The target is a cupin type-1 domain-containing protein from Streptomyces aurantiacus. Its site is a largely hydrophobic face of beta strands, bordered by loops, a short helix and several charged side chains.

Target sequence: MGDVVNGKVPTEGVRALVLKRWAAGNEYDELDLSGLPSPERFESTPWVPVDCMQTKLIGQTDDGVGFGLDQFAPQSEEKSYMHIHPHGDRVCTAIRGRGTFFALKDGQLIKRDVRPGDVVVFPRNVPHAFWGSRSESLMLHVVLNPLVAFDHPEHTVKSPEGERALREAGLID

The starting minibinder, 75 residues long: MKFTRSEYRQIIANILATLAYVASGLSGIDEDDVRERFELLREALGDDDDDPLEDDAPPIRARIDEDGRIEIIRD

The predicted pose of the binder on its target:
Amino acid sequence: MGDVVNGKVPTEGVRALVLKRWAAGNEYDELDLSGLPSPERFESTPWVPVDCMQTKLIGQTDDGVGFGLDQFAPQSEEKSYMHIHPHGDRVCTAIRGRGTFFALKDGQLIKRDVRPGDVVVFPRNVPHAFWGSRSESLMLHVVLNPLVAFDHPEHTVKSPEGERALREAGLID
Amino acid sequence: MKFTRSEYRQIIANILATLAYVASGLSGIDEDDVRERFELLREALGDDDDDPLEDDAPPIRARIDEDGRIEIIRD
């Protein structure tokens, strides 16, 4: 396994947020947000293909919370497989396009339409997938807690149970 | 591909809402609570429009209150 370049995105990305100090019960000062992703970072960071999607890391905190963008092709072109993230939790906000979120919770398949502004939360080890709509891609902003390198062998682990649920529902062959 | 001001604000609001939630020490993430925080922060960041994001946009300023919530500072 080589160096994790994207997992070492420049630390000025989101250094401003010192999460644990906020609950100290003291009067709080203005936050240092100089590390939040700039517009140039949103646009200039190249997309990296990962399985059935493209992704890019646009920032991270000093304690390893990552901020990324994920883009899923129209489902007429590709449907991502059900998977888990064993090493981190995710919060996603749909930014552009339309699609569908699937999750397997307590043995039950959840299916939700996703539009810009919608928020989807899934802890580690929850089987899930995002598909674009039939004709449109879906772009999400993703907070990764913690960030795991794109090339980590357990960044994304296929979920046979999740795939079976999709198949039994007639959503895949 | 250029991002709009609305898209940028949504991304920033999501980052802030999630980090404030994690910082509060709650054992789990409540999707409805995160969405509520996101909507309040997005509204506080200003008008929703499709204009391209400009390099000279004012910096975002924020503070954290006693309840662990992030508040946008507007001059």
């Amino acid at each position: 396994m080589g160096d994790v370049v994207n997992g070492k995105v420049p630390t000025e990305g989101v250094r401003a947020l010192v999460l644990k100090r906020w609950a100290a019960g003291n009067e709080y000062d203005e936050l240092d947000l100089s590390g939040l992703p700039s517009p140039e970072r949103f646009e200039s960071t190249p997309w990296v293909p990962v399985d059935c999607m493209q992704t890019k890391l646009i920032g991270q905190t000093d304690d390893g919370v990552g901020f990324g963008l994920d883009q899923f092709a129209p489902q007429s072109e590709e449907k991502s497989y059900m998977h888990i993230h064993p090493h981190g939790d995710r919060v996603c906000t749909a930014i552009r396009g339309r699609g569908t979120f699937f999750a397997l919770k307590d043995g039950q398949l959840i299916k939700r339409d996703v539009r810009p502004g919608d928020v989807v939360v899934f802890p580690r080890n929850v089987p899930h997938a995002f598909w674009g709509s039939r004709s449109e891609s879906l772009m999400l902003h993703v907070v990764l807690n913690p960030l795991v390198a794109f090339d980590h062998p357990e960044h994304t682990v296929k979920s046979p149970e999740g795939e079976r649920a999709l198949r039994e529902a007639g959503l895949i062959d | 591909m250029k991002f709009t001001r609305s898209e940028y604000r949504q991304i920033i609001a999501n980052i802030l809402a999630t980090l404030a939630y994690v910082a509060s020490g709650l054992s789990g993430i409540d999707e409805d609570d995160v969405r509520e925080r996101f909507e309040l922060l997005r509204e506080a960041l200003g008008d929703d429009d499709d204009d391209p994001l400009e390099d000279d946009a004012p910096p975002i300023r924020a503070r954290i209150d006693e309840d662990g919530r992030i508040e946008i500072i507007r001059d």

All structures and binding effects here are computed, not measured. Each design modifies the working design, the best so far, and is compared with it.

## Design 1: Glu54Thr

The Glu54Thr variant is a keeper, predicted to bind better. The binder's loop glutamate has no steady target contact, and threonine only grazes target Pro39. Removing negative charge near the target's acidic helix may help, but the contacts do not establish this.

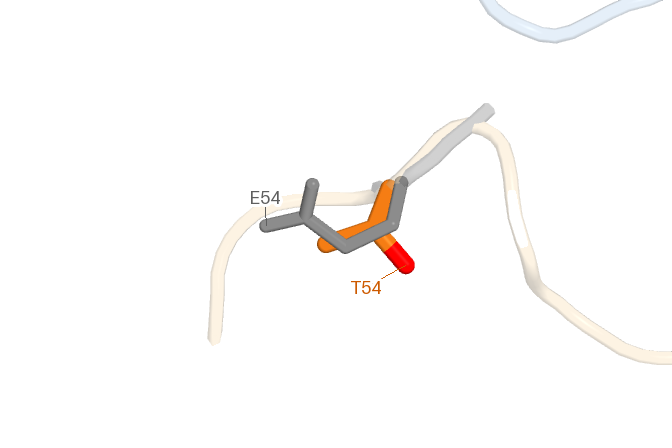
Glu54Thr, old side chain gray and new orange, with no target residue (otherwise blue) near enough to draw. Dashes in these pictures mark polar contacts in a single prediction; the text counts only contacts that most of the models share.

## Design 2: Leu16Tyr + Glu66His

With Leu16Tyr + Glu66His applied, binding is expected to fall sharply. Tyr16, on the binder's first helix, presses against target Leu31 and Leu33, whereas leucine only brushes Leu33. Loop residue 66 trades target Tyr28 for Glu27. Binder Tyr8 and Thr18 also lose contacts, so the larger ring may displace the helix.

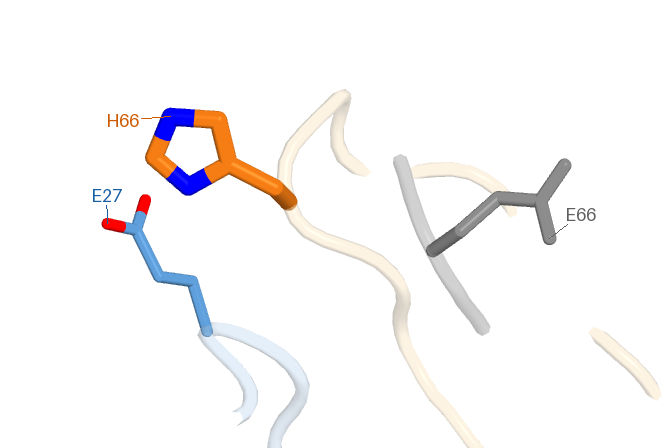
Glu66His beside target Glu27, with the old binder laid onto the new pose.

## Design 3: Ile12Leu

The Ile12Leu variant's affinity is estimated to be lower than the working design's. Isoleucine, on the first helix, rests against target Leu36, which leucine hardly reaches. Moving the side chain's branch point probably loosens the fit.

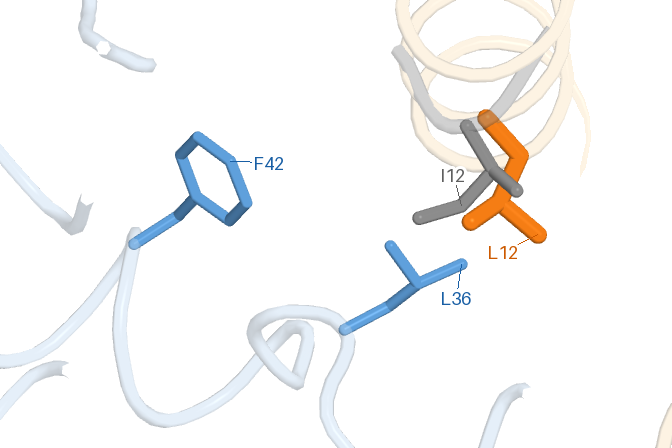
Ile12Leu with target Leu36 and Phe42.

## Design 4: Val22Tyr + Arg61Lys

Val22Tyr + Arg61Lys is dropped, as it is predicted to bind worse. On the first helix, Tyr22 turns a glancing contact with target Asn145 into packing and a hydrogen bond. However, loop residue 61 loses its salt bridge to target Glu30, which may outweigh that gain.

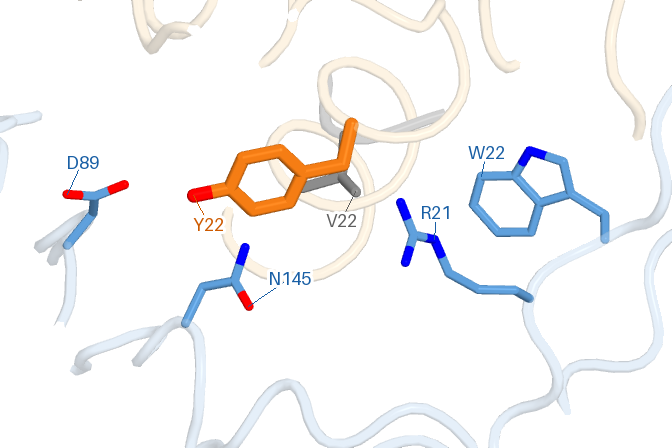
Val22Tyr with target Arg21, Trp22, Asp89 and Asn145.

## Design 5: Tyr8Trp + Ile12Leu

If Tyr8Trp + Ile12Leu is applied, predicted binding stays about flat, so neither change is kept. Trp8 retains tyrosine's contacts with target Pro39 and Phe42 and adds Ser38, but loses the hydrogen bond to the Pro37 backbone. Since Ile12Leu alone is unfavorable, the broader ring probably compensates for it.

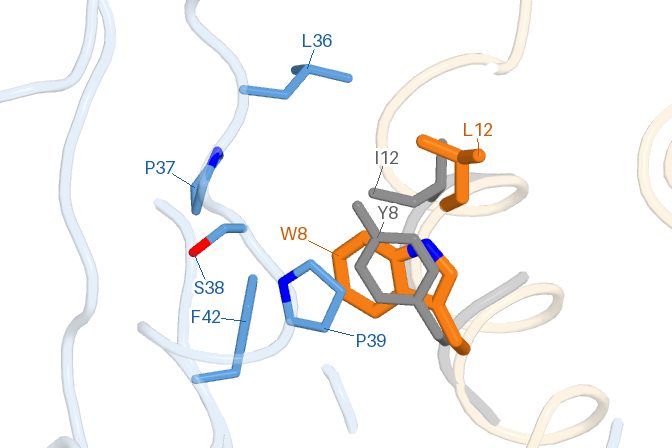
Tyr8Trp + Ile12Leu with target Leu36, Pro37, Ser38, Pro39 and Phe42.

## Design 6: Glu7Tyr + Glu31Ala

Estimated affinity for Glu7Tyr + Glu31Ala is far below the working design's. Binder Glu7, on the first helix, pairs with target Arg96, and binder Glu31, on the second, with target Arg112. Removing both salt bridges is a plausible cause, though the variant cannot be placed reliably enough to read its contacts.

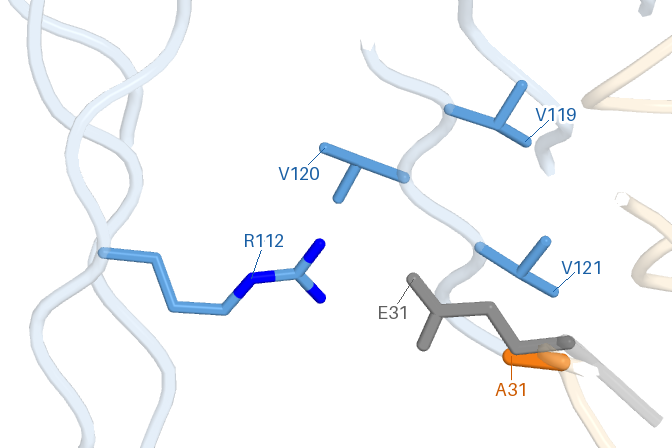
Glu31Ala laid onto the earlier pose, near target Arg112, Val119, Val120 and Val121.

## Design 7: Phe3Asn + Arg61Tyr

Phe3Asn + Arg61Tyr is discarded, with much weaker predicted binding and no dependable pose. The binder's loop residue Phe3 nestles among target Phe42, Glu43, Leu69 and Met139, a mostly nonpolar pocket that asparagine likely fills poorly. Tyr61 also cannot form the salt bridge to target Glu30, so either change could be responsible.

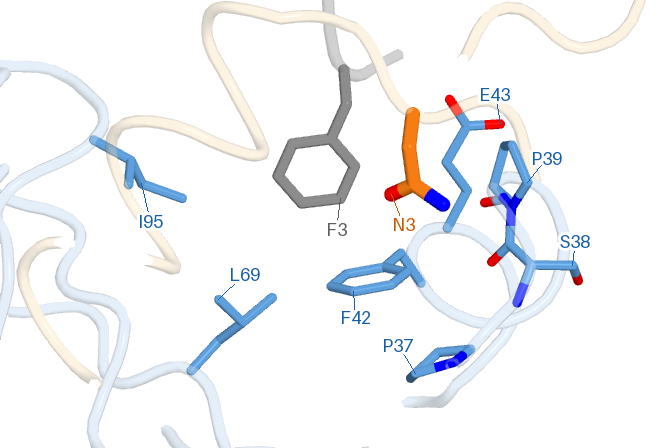
Phe3Asn laid onto the earlier pose, near target Phe42, Glu43, Leu69 and Ile95.

## Design 8: Thr18Val + Arg35Gln

With Thr18Val + Arg35Gln, binding is expected to rise, and both changes carry forward. Val18 keeps threonine's contacts with target Val91 and Val143 while offering these nonpolar residues a methyl in place of a hydroxyl.

On the second helix, Gln35 removes a positive charge close to target Arg112, keeps a hydrogen bond to the target backbone at Val119 and adds one at Gly117. Better hydrophobic matching and reduced repulsion could both contribute.

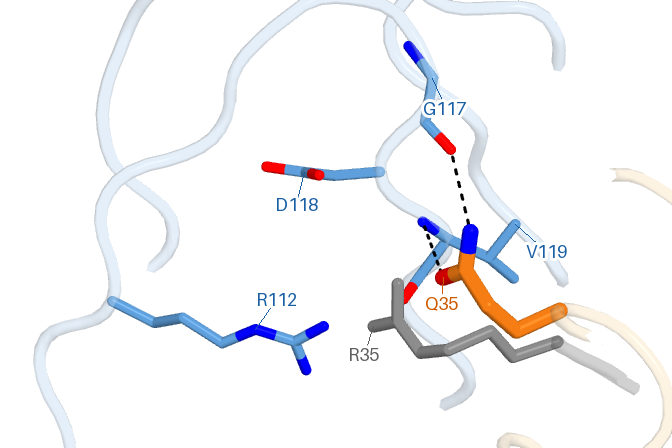
Arg35Gln with target Arg112, Gly117, Asp118 and Val119.

## Design 9: Ile29Leu + Glu66Asp

The affinity of Ile29Leu + Glu66Asp is estimated to be close to that of the working design, which stays unchanged. Leu29 holds target Val121 but loses Val91, and Asp66 keeps the hydrogen bond to target Tyr28 without the packing. These loop positions appear to tolerate conservative swaps.

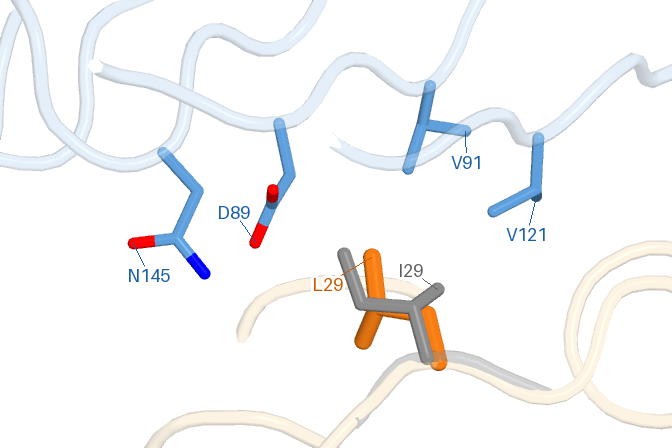
Ile29Leu with target Asp89, Val91, Val121 and Asn145.

## Design 10: Ile60Thr

Ile60Thr is dropped because it binds far worse in the model. Isoleucine in this loop only skims target Leu33, whereas Thr60 makes a backbone-to-backbone hydrogen bond with it. Elsewhere some contacts form and others vanish, including binder Ile11 with target Leu69. The local contacts do not explain so large a loss.

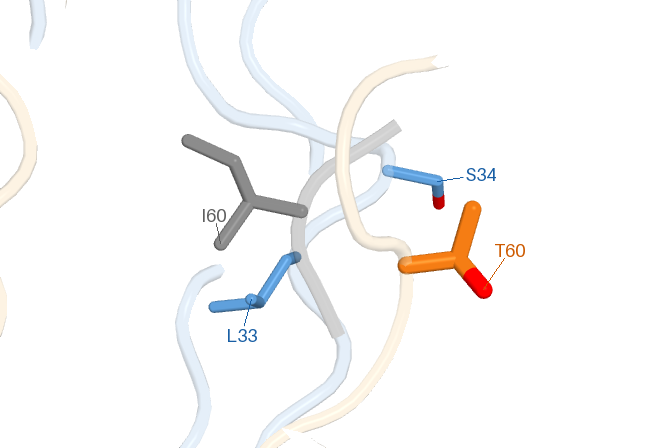
Ile60Thr near target Leu33 and Ser34, with the old binder laid onto the new pose.

## Design 11: Phe3Leu + Ala62Leu

Applying Phe3Leu + Ala62Leu sends predicted binding steeply down. Leu3 still meets target Phe42 but no longer reaches Lys56, Leu69 or Met139. On the binder's first strand, residue 62 exchanges its backbone hydrogen bond with target Leu31 for packing, and the pose shifts. An underfilled pocket and disrupted backbone pairing are both plausible causes.

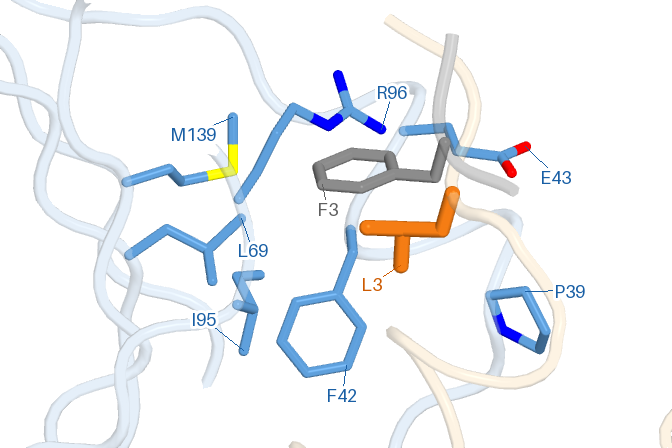
Phe3Leu with target Phe42, Glu43, Leu69 and Met139.

## Design 12: Phe3Tyr + Glu31Asn

Phe3Tyr + Glu31Asn has a much lower estimated affinity than the working design. Tyr3 hydrogen-bonds to target Lys56 but loses the Met139 contact and the backbone bond to Glu43. Asn31 still touches target Val121 but gives up the Arg112 salt bridge. Either the added hydroxyl or the missing charge could be costly.

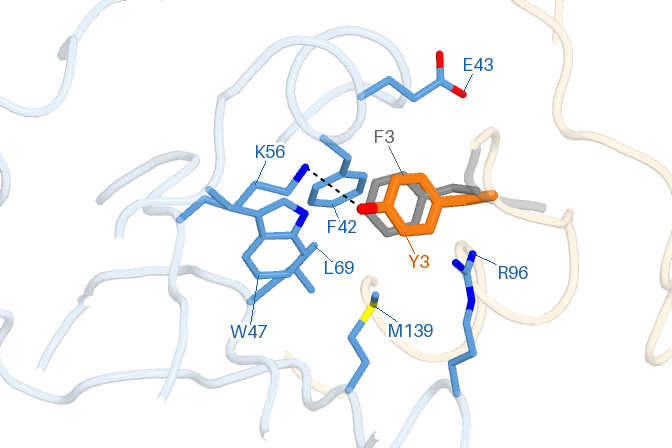
Phe3Tyr with target Phe42, Glu43, Lys56, Leu69, Arg96 and Met139.

## Design 13: Val34Leu + Phe38Tyr

Val34Leu + Phe38Tyr is kept, with stronger predicted binding. Both residues sit on the second helix. The longer Leu34 reaches target Val91 as well as Val119, although binder Ile29 loses its Val91 contact. Tyr38 covers target Thr93, Gly117 and Val119, just as phenylalanine does. Fuller packing may explain the gain, but neither change is tested alone.

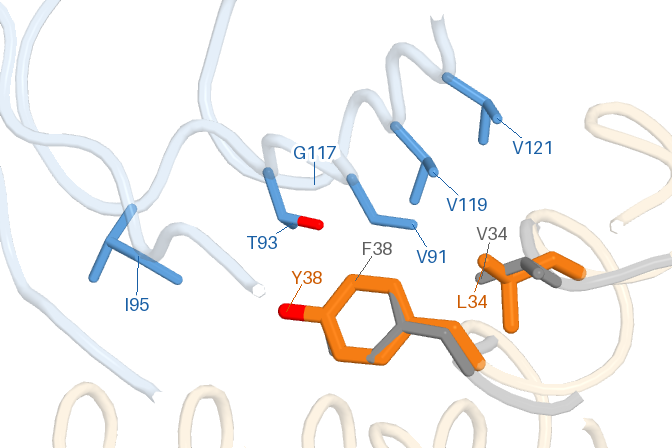
Val34Leu + Phe38Tyr with target Val91, Thr93, Gly117 and Val119.

## Design 14: Leu53Val + Ile70Val

With Leu53Val + Ile70Val, binding is expected to decline. Loop residue 53 still contacts target Pro39, while residue 70, on the second strand, loses its faint contacts with target Trp22 and Leu31. Binder Phe3 and Ile11 lose some packing too, suggesting that the smaller side chains support the interface less well.

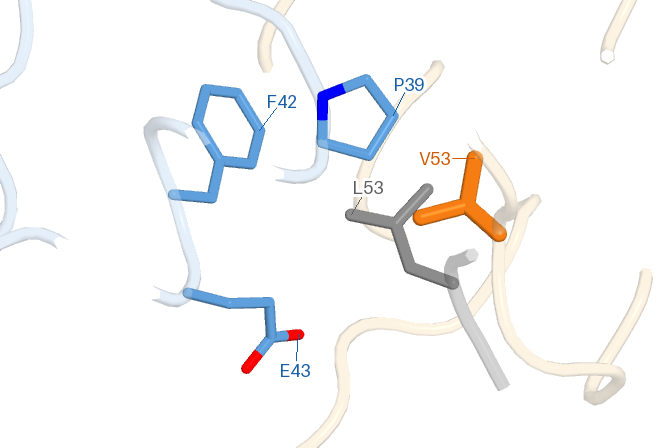
Leu53Val with target Pro39, Phe42 and Glu43.

## Design 15: Glu7Tyr + Ile73Phe

The affinity of Glu7Tyr + Ile73Phe is estimated to be far lower than the working design's. Before the changes, Glu7 lies against target Ile95 and pairs with Arg96, while binder loop residue Ile73 contacts target Glu30. The variant's placement is uncertain, but the missing salt bridge is again a suspect.

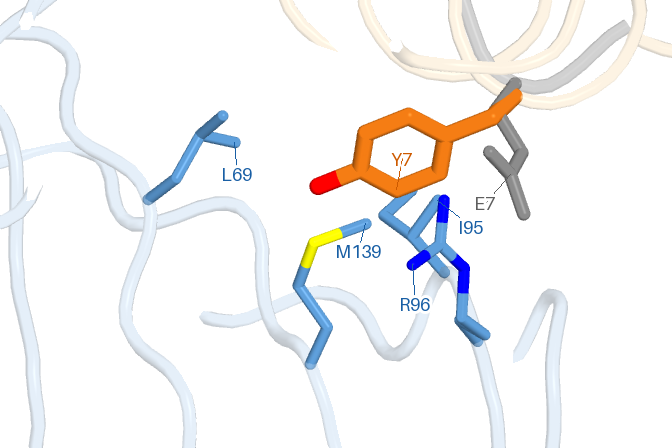
Glu7Tyr laid onto the earlier pose, near target Leu69, Ile95, Arg96 and Met139.

## Design 16: Glu7Asn + Leu53Met

Glu7Asn + Leu53Met is set aside, with far worse predicted binding and no trustworthy pose. Asparagine is compact but cannot form a salt bridge with target Arg96, which hints that lost charge matters here beyond any effect of bulk. Replacing Leu53 beside target Pro39 may also contribute.

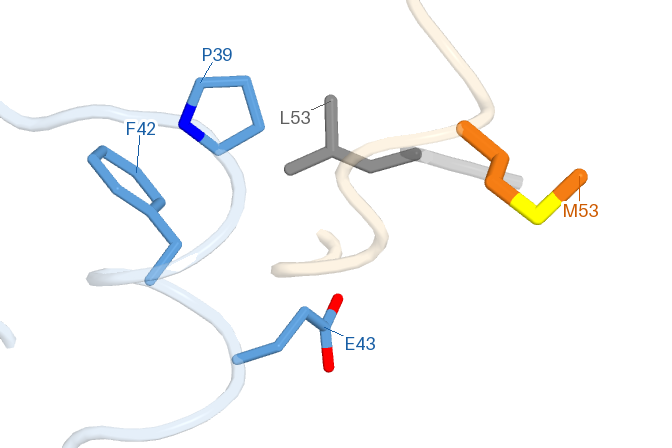
Leu53Met laid onto the earlier pose, near target Pro39, Phe42 and Glu43.

## What the target wants

Design 13 is the best overall and is predicted to bind far better than the start, with a confidently modelled interface. It carries Glu54Thr + Thr18Val + Arg35Gln + Val34Leu + Phe38Tyr.

Final sequence: MKFTRSEYRQIIANILAVLAYVASGLSGIDEDDLQERYELLREALGDDDDDPLTDDAPPIRARIDEDGRIEIIRD

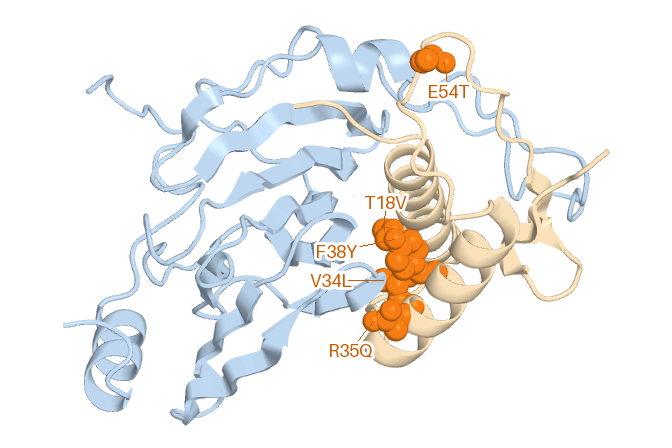
The final complex, target pale blue and binder pale orange, with side chains that differ from the start as orange spheres.

The predictions favor a hydrophobic center. Binder Phe3 fills the pocket by target Phe42, Leu69 and Met139, and the first helix presents Ile11, Ile12, Ile15, Val18 and Leu19, with an aromatic ring at position 8. Binder Asn14, never varied, hydrogen-bonds to target Thr93 and His141. On the second helix, Leu34 and Tyr38 together suit the surface around target Val119.

Around that center, the predictions favor matched charges: binder Glu7, Glu31 and Arg61 opposite target Arg96, Arg112 and Glu30, respectively. They also favor neutral polar residues at binder positions 35 and 54, and Ala62 with its backbone bonded to target Leu31.

They argue against replacing binder Phe3, breaking those salt bridges, placing positive charge beside target Arg112, or enlarging binder residues 16 and 62, though these lessons all rest on paired changes. Single changes point more directly to avoiding leucine at position 12 and threonine at position 60, where isoleucine is predicted to serve better.